A nanobody against an HSP20 family protein from Planifilum

The surface covered in this study belongs to an HSP20 family protein from Planifilum, possibly a single domain of it. It combines strands and loops, with leucines and a tyrosine lying among arginines and acidic residues. The binder is a 112-residue nanobody, which reaches this surface with its three variable loops, CDR1, CDR2 and CDR3. Every structure and every judgment about binding here comes from prediction, with no measurement behind it.

Target sequence: MESGFPWRKWVQLADRFLGEDFWSDLEKEVPDSVPKVDVYHTRSEVIVLVDLPGMEDLSRLQLRTDGQHLMIKGNIPSRYDRLDVSVAERPKGEFHRSIPLGAWVTRHQARARYRRGVLEVRLPKVSAPKTAPIRVREG

Starting nanobody: EVQLVESGGGLVQAGGSLRLSCVASGIDLRLYTMAWYRQPPGNERDWVATIFAASIDYADSVKGRFTVSRDNAKNTLYLQMNSLEPEDTATYYCWDRWDKIWGQGTLVTVSS

Backbone model:
């Protein structure tokens, strides 16, 4: 019995049922391409660099970790929404990324700084599956 | 030349409330991970809360009772402390986690 799955019909139905709203939601959320990130490792920390040029207001920027991922949620504002545009390559709008860290980290000693268009997040490494004590040893 | 100046400490009865302030100069508080710590008499400094952008995290011992906020126009970090207990008695410090700069501290005493 070889009945092929009607992919073209399913795609057409998805467009009609999920069409405008579905694709619109996906366009507003482009997690894999925006913002661009690098992840670096030292012996003691994971360092995440996030390209967020021109952020004037960080009040909507949220950072969270589940111990193995850094979740970043925010909004890149559009300055000239009502103007005609002929080339539009810069990212705009809501973003939501989950960034695998490649190591277990602790959230309570994480630190972040935004400067010159780059968000830098440093997350201390810990051993899995043991939860490290959440105490600051610096005076 | 980062400077952090805490204020708002004092004597309060158990069950009462206080709001602490930390005025910063030399940095924009919006751009850095900031924290509140406290040092009970004769003990080490204990973490209370951390804030960066819209992300706030609290120690389990203060969740639901303490709230961190900030006023960006005044470059000031706040700690609202409610339902205070004698165990909350400590010197409270504002901490710039990135630059590792402490404020001078403000004493909170909670009497029974």
């Amino acid at each position: 019995m070889e009945s092929g799955f009607p992919w073209r019909k399913w795609v057409q139905l998805a467009d009609r049922f999920l069409g405008e709203d579905f694709w619109s939601d996906l366009e507003k959320e482009v997690p894999d391409s925006v913002p661009k990130v690098d992840v670096y490792h030292t012996r003691s920390e994971v360092i995440v660099l996030v390209d967020l040029p021109g952020m004037e207001d960080l009040s909507r920027l949220q950072l969270r970790t589940d111990g193995q991922h850094l979740m970043i949620k925010g909004n890149i504002p559009s300055r000239y929404d009502r103007l005609d545009v002929s080339v539009a390559e810069r990212p705009k709008g809501e973003f939501h990324r989950s960034i695998p860290l490649g190591a277990w980290v602790t959230r309570h000693q994480a630190r972040a700084r935004y400067r010159r268009g780059v968000l830098e997040v440093r997350l201390p490494k810990v051993s899995a599956p043991k939860t490290a004590p959440i105490r600051v040893r610096e005076g | 030349e980062v400077q952090l100046v805490e204020s708002g400490g004092g004597l309060v009865q158990a069950g009462g409330s206080l709001r602490l302030s930390c005025v910063a100069s030399g940095i924009d508080l919006r751009l850095y991970t900031m924290a509140w710590y406290r040092q009970p008499p004769g003990n080490e400094r204990d973490w209370v809360a951390t804030i960066f952008a819209a992300s706030i995290d609290y120690a389990d011992s203060v969740k639901g009772r303490f709230t961190v906020s900030r006023d960006n126009a005044k470059n000031t970090l706040y700690l609202q402390m409610n339902s205070l207990e004698p165990e909350d008695t400590a010197t409270y410090y504002c901490w710039d986690r990135w630059d590792k700069i402490w404020g001078q501290g403000t004493l909170v005493t909670v009497s029974s």

Residues are numbered sequentially along each chain, without an antibody numbering scheme. Each round makes two substitutions in the baseline, the best design so far. Substituted residues are always the binder's, and the residues they contact are the target's.

1. The opening round changes aspartate 28 to arginine and arginine 30 to glycine, both in CDR1. Asp28 has no consistent contact, while Arg30 hydrogen-bonds to the backbone of the target's Glu56. The variant ranks far better and becomes the baseline. Arg28 only grazes Glu56, and Gly30 only grazes Leu58, but the binder's Phe52 now reaches Leu58 and its Trp47 meets Glu138 and Gly139. Removing a negative charge near Glu56 may help, as may a more flexible loop.

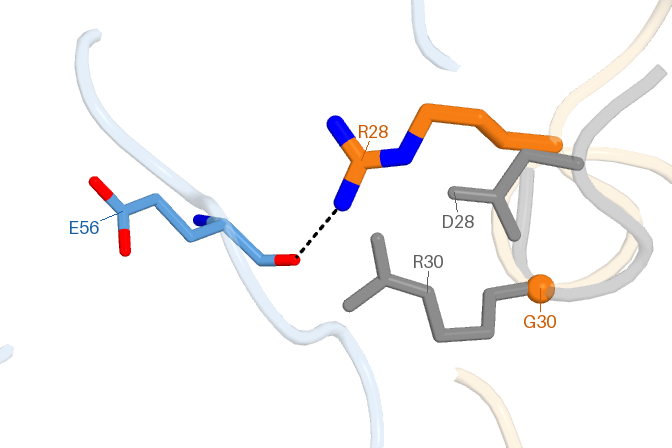
Aspartate 28 to arginine and arginine 30 to glycine near the target's Glu56, with old side chains gray, new ones orange and target residues blue. Dashes in these pictures mark polar contacts in a single prediction; a bond that most other predictions lack is treated as absent in the text.

2. In CDR2, the substitutions are phenylalanine 52 to serine and alanine 53 to leucine. Phe52 rests against the target's Leu58, Leu63, Ala112 and Leu119, and Ala53 against Leu58 and Leu61. This pair ranks far worse, and no reliable complex is predicted. Serine probably leaves the hydrophobic patch unfilled, while leucine may crowd the neighboring position.

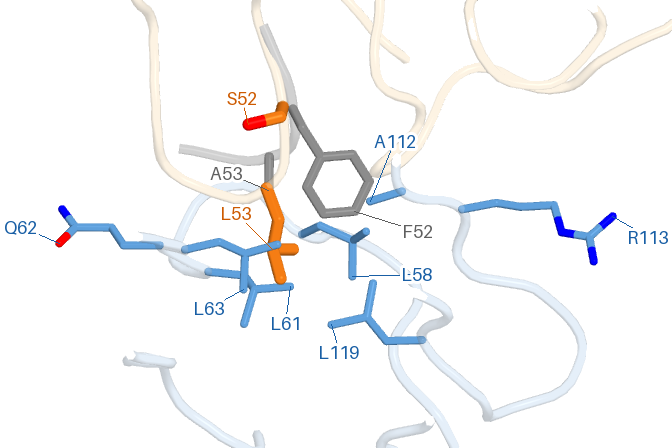
Phenylalanine 52 to serine and alanine 53 to leucine, laid onto the earlier pose beside the target's Leu58, Leu61, Leu63 and Leu119.

3. Next come threonine 33 to isoleucine in CDR1 and tryptophan 98 to tyrosine in CDR3. Thr33 touches the target's Arg111 and hydrogen-bonds to the Ala112 backbone through both main chain and side chain. Trp98 lies across Arg111, Ala112, Arg113, Glu120 and Arg122. The design underperforms badly in silico, with its placement left uncertain. Isoleucine lacks threonine's hydroxyl and tyrosine offers a smaller ring, so either could be responsible.

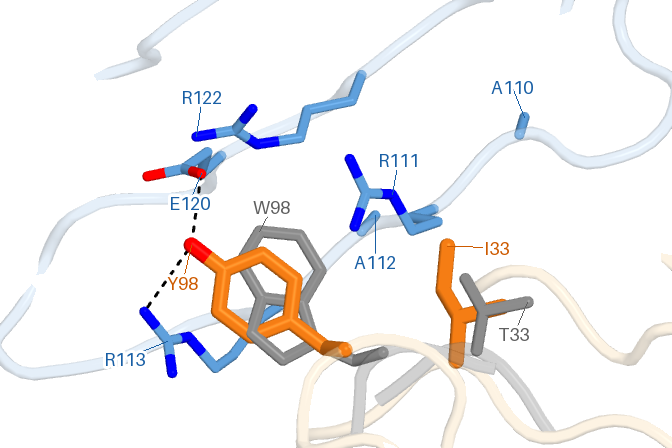
Threonine 33 to isoleucine and tryptophan 98 to tyrosine, with the target's Arg111, Ala112, Arg113 and Arg122.

4. This round changes glycine 30 to leucine and tyrosine 32 to glycine. Gly30 brushes the target's Leu58, and Tyr32 lies against Arg113. The pair is expected to hurt greatly, and the binder finds no dependable position. Losing the ring beside Arg113 is a plausible cause, as is reduced backbone freedom at position 30.

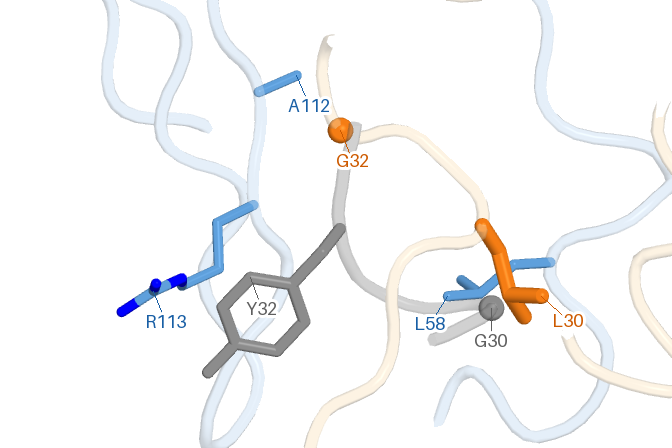
Glycine 30 to leucine and tyrosine 32 to glycine, near the target's Leu58 and Arg113.

5. Alanine 53 to glycine accompanies tryptophan 98 to phenylalanine. Ala53 contacts the target's Leu58 and Leu61, and Trp98 covers the patch around Arg113. The result ranks worse. Phe98 keeps the same partners, Gly53 only skims Leu58, Ser59 and Leu61, and the binder's Phe52 gains Leu61. The contacts give no clear explanation, though a smaller ring may cover the arginines less well.

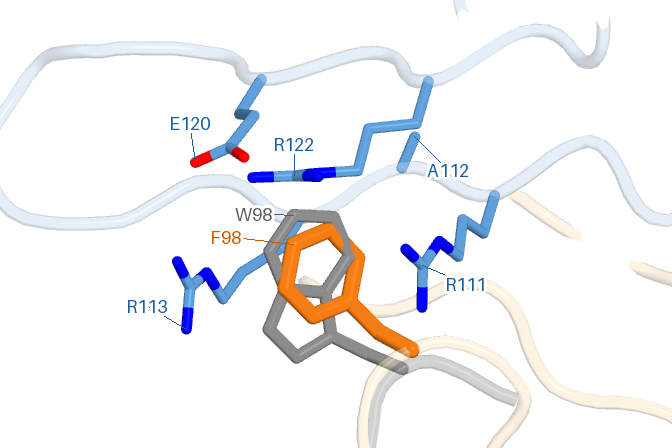
Tryptophan 98 to phenylalanine, against the target's Arg111, Arg113, Glu120 and Arg122.

6. The substitutions are tyrosine 32 to phenylalanine and, in CDR2, aspartate 57 to isoleucine. Tyr32 adjoins the target's Arg113, and the binder's Asp57 forms a salt bridge with Arg107. The variant ranks far worse and yields no trustworthy structure of the complex. Isoleucine cannot make the salt bridge, which may matter more than the missing tyrosine hydroxyl, but the effects are not separated.

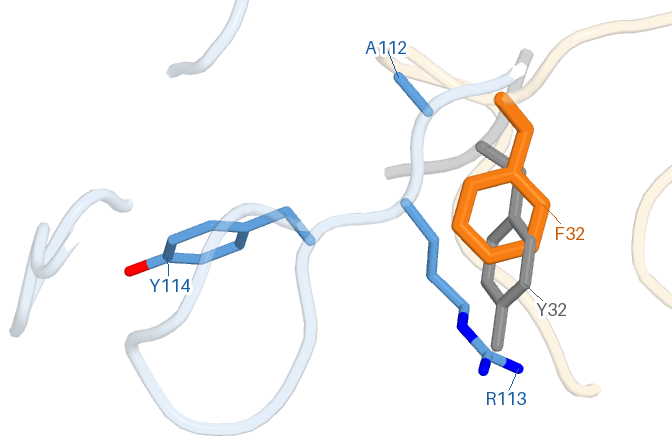
Tyrosine 32 to phenylalanine, beside the target's Ala112, Arg113 and Tyr114.

7. CDR2 receives threonine 50 to serine and phenylalanine 52 to glutamine. Thr50 has no regular partner, whereas Phe52 sits among the target's leucines. In silico the design underperforms by a wide margin, with no settled binding mode. A polar amide in that nonpolar patch is the likelier problem.

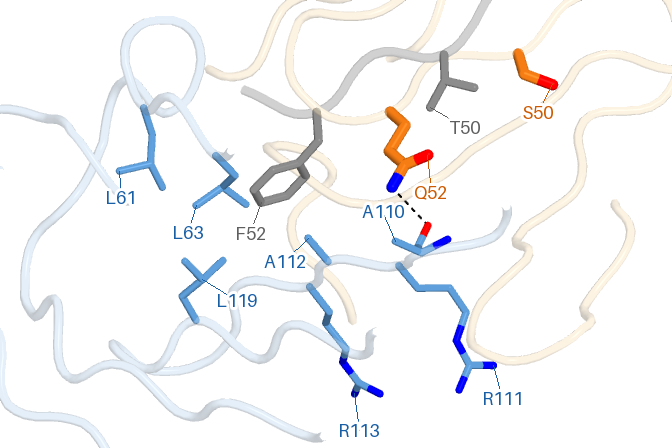
Threonine 50 to serine and phenylalanine 52 to glutamine, with the target's Leu61, Leu63, Ala112 and Leu119.

8. Tyrosine 32 to histidine is paired with arginine 97 to glutamine in CDR3. Tyr32 touches the target's Arg113. Arg97 contacts Gln109 and Arg111, hydrogen-bonds to the Ala110 backbone and forms a salt bridge with Glu138. The variant ranks better and is carried forward. His32 stays against Arg113, and Gln97 keeps Gln109 and the backbone bond. The binder's Tyr37 gains a hydrogen bond to Gln109, although the salt bridge and the Trp47 contacts disappear. A neutral hydrogen-bond donor may suit this arginine-rich region better than another positive charge.

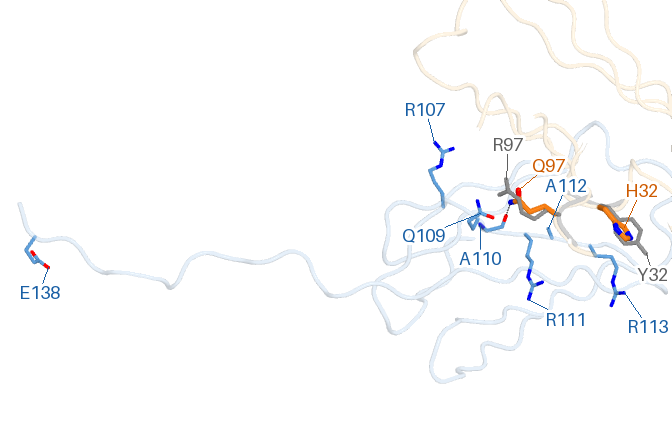
Tyrosine 32 to histidine and arginine 97 to glutamine, with the target's Gln109, Ala110, Arg111, Arg113 and Glu138.

9. Leucine 31 to phenylalanine in CDR1 joins alanine 53 to glycine. Leu31 lies against the target's Leu58 and Tyr114 and shares a main-chain hydrogen bond with the latter, while Ala53 touches Leu58 and Leu61. The design outperforms the baseline in silico and replaces it. Phe31 retains leucine's contacts and extends to Glu56, whereas Gly53 makes only glancing ones. The binder's Arg28 now hydrogen-bonds to the Glu56 backbone and its framework Asn72 to the target's Asp57, while Gln97 leaves Gln109. The larger ring may seat CDR1 more fully against this loop. Gly53 has appeared in both a losing and a winning pair, so its own effect is unclear.

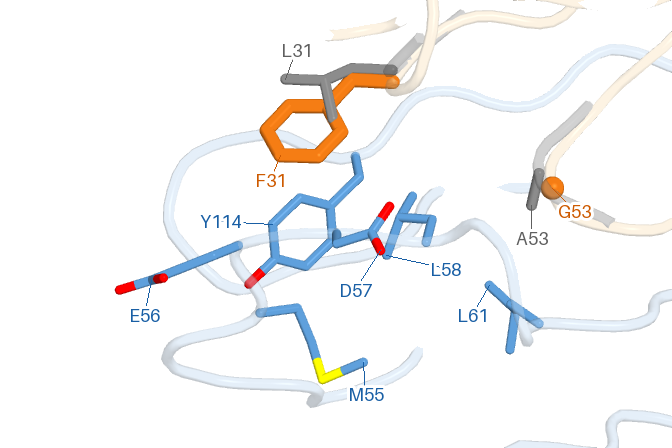
Leucine 31 to phenylalanine and alanine 53 to glycine, near the target's Glu56, Leu58, Leu61 and Tyr114.

10. Two starting residues return through glycine 30 to arginine and phenylalanine 31 to leucine. Gly30 grazes the target's Leu58, and Phe31 contacts Glu56, Leu58 and Tyr114. The combination is expected to hurt. Arg30 regains its bond to the Glu56 backbone, but Leu31 holds only Tyr114, and the hydrogen bonds from the binder's Arg28 and Asn72 are lost. The restored bond apparently cannot offset a looser fit along the loop.

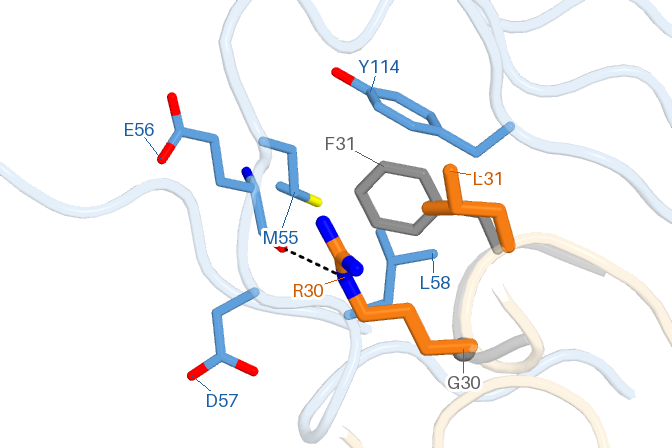
Glycine 30 to arginine and phenylalanine 31 to leucine, with the target's Glu56, Asp57, Leu58 and Tyr114.

11. This round changes phenylalanine 52 to tyrosine and glycine 53 to serine. Phe52 contacts the target's Leu58, Leu61, Leu63, Ala112 and Leu119, with Gly53 skimming the loop nearby. The variant ranks far worse. Tyr52 retains only Leu63, Ser53 presses on Leu61, and the binder's Ala54 loses Arg60. The hydrophobic patch probably has little room for a hydroxyl, though serine could also displace CDR2.

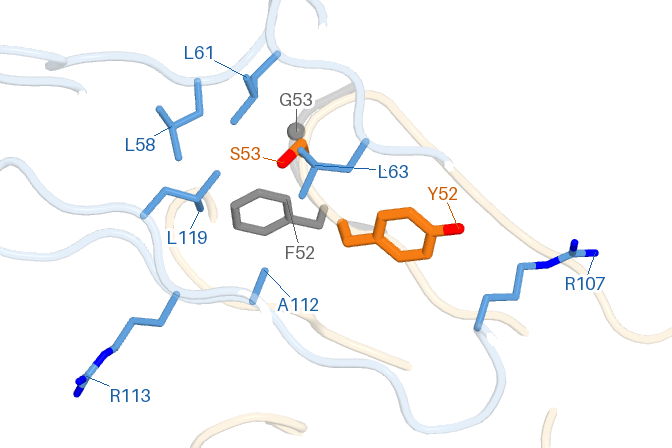
Phenylalanine 52 to tyrosine and glycine 53 to serine, among the target's Leu58, Leu61, Leu63 and Leu119.

12. Histidine 32 to glutamate comes with tryptophan 98 to lysine. His32 touches the target's Arg113, and Trp98 spans the patch from Arg111 to Arg122. The pair underperforms heavily in silico. Glu32 forms a salt bridge with Arg113, but Lys98 keeps only that same arginine. The binder's Gln97 exchanges its Ala110 bond for contact with Arg111, and its Lys63 approaches the like-charged Arg107. The new ion pair seems a poor return for losing the indole and adding positive charge among arginines.

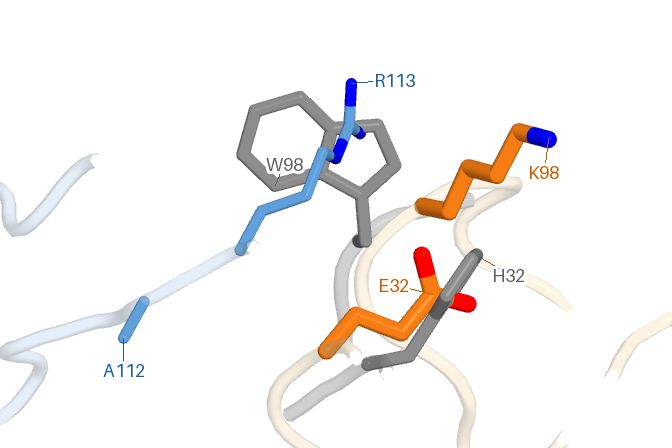
Histidine 32 to glutamate and tryptophan 98 to lysine beside the target's Ala112 and Arg113, with the old binder laid onto the new pose.

13. Here the substitutions are alanine 54 to phenylalanine in CDR2 and tryptophan 98 to glutamine. Ala54 touches the target's Arg60 and makes a main-chain hydrogen bond with Leu61, while Trp98 covers the arginine patch. The design ranks far worse, and its docking is unresolved. Glutamine lacks a broad aromatic face, and bulk at position 54 may disturb the backbone pairing.

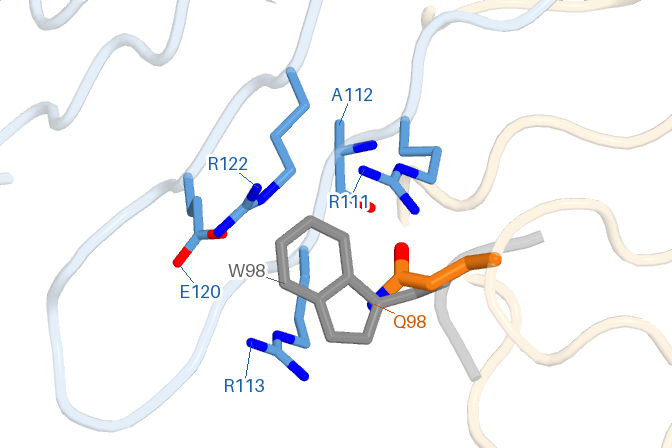
Tryptophan 98 to glutamine, with the target's Arg111, Arg113, Glu120 and Arg122.

14. Phenylalanine 31 to isoleucine is combined with phenylalanine 52 to leucine. Phe31 lies by the target's Glu56, Leu58 and Tyr114, and Phe52 in the leucine patch. These substitutions are expected to hurt substantially. Ile31 touches Leu58, Arg113 and Tyr114 but loses the main-chain bond, and Leu52 reaches only Leu63 and Ala112. A new contact between the binder's Arg70 and the target's Ser59 does not compensate. Hydrophobicity alone appears insufficient without the right size and shape.

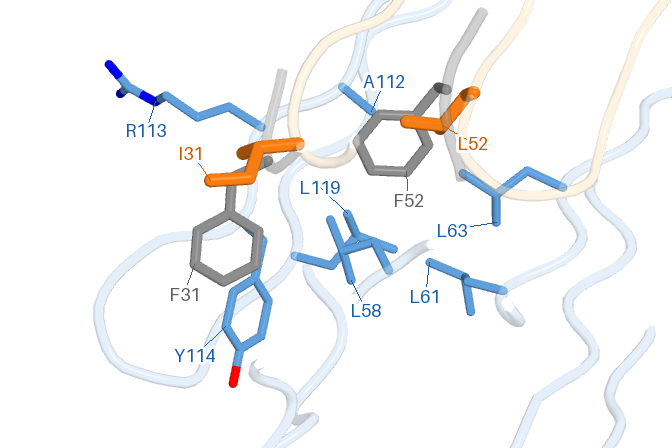
Phenylalanine 31 to isoleucine and phenylalanine 52 to leucine, with the target's Leu58, Leu63, Ala112 and Tyr114.

15. The round changes threonine 33 to tryptophan and glutamine 97 to leucine. Their side chains hydrogen-bond to the target's backbone at Ala112 and Ala110, respectively. The variant ranks worse. Trp33 lies along Ala110, Arg111 and Ala112 and keeps the main-chain bond, while Leu97 makes only faint contact. The binder's Phe31 gains the target's Asp57 as Asn72 loses it. Both side-chain bonds are gone, and the added bulk probably fails to replace them.

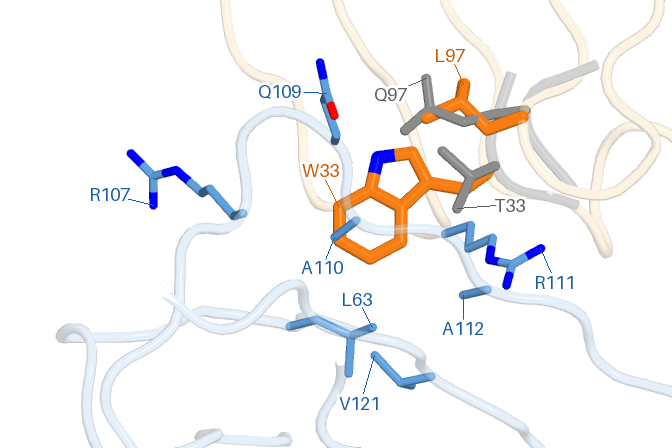
Threonine 33 to tryptophan and glutamine 97 to leucine, along the target's Ala110, Arg111 and Ala112.

16. Phenylalanine 31 to leucine is paired with aspartate 57 to asparagine. Phe31 contacts the target's Glu56, Leu58 and Tyr114, and the binder's Asp57 pairs with Arg107. The design underperforms in silico. Leu31 loses Glu56, as does the binder's Arg28, and Asn57 scarcely reaches Arg107. Both the smaller side chain and the missing charge may contribute.

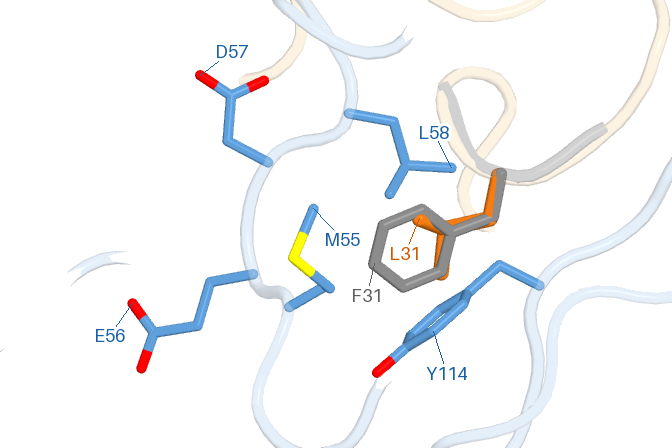
Phenylalanine 31 to leucine, near the target's Glu56, Leu58 and Tyr114.

The best design is the baseline from round 9, carrying Arg28, Gly30, Phe31, His32, Gly53 and Gln97. It ranks far better than the starting nanobody, and its interface is predicted with confidence.

Final nanobody: EVQLVESGGGLVQAGGSLRLSCVASGIRLGFHTMAWYRQPPGNERDWVATIFGASIDYADSVKGRFTVSRDNAKNTLYLQMNSLEPEDTATYYCWDQWDKIWGQGTLVTVSS

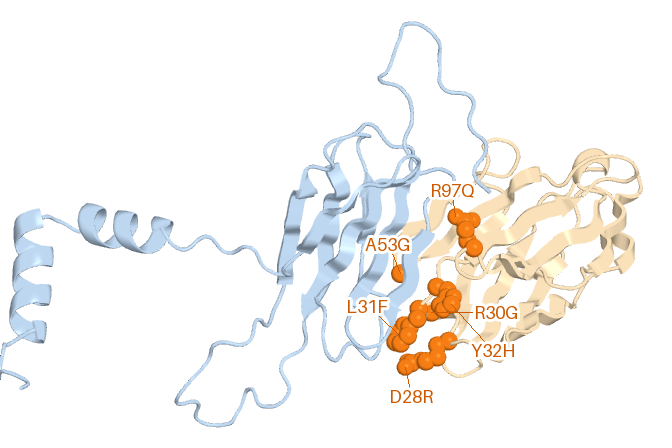
The final complex, with the target pale blue, the binder pale orange and side chains that differ from the start as orange spheres.

Because substitutions always came in pairs, preferences at single positions remain inferences. The predictions favor three aromatic anchors on the binder: Phe52 in the target's leucine patch, Trp98 across Arg111, Arg113 and Arg122, and Phe31 against Glu56, Leu58 and Tyr114. Around these they favor hydrogen bonds to the target's backbone, from the main chain at binder positions 31, 33 and 54 and from the side chains of Arg28, Thr33, Ser55 and Gln97. They also favor an acid at binder position 57 facing the target's Arg107, a polar ring at 32, and small residues at 30, 53 and 54. They disfavor shrinking the anchors, adding polarity at 52, replacing the hydrogen-bonding side chains at 33 and 97 with hydrophobic ones, and placing positive charge at 98 among the target's arginines.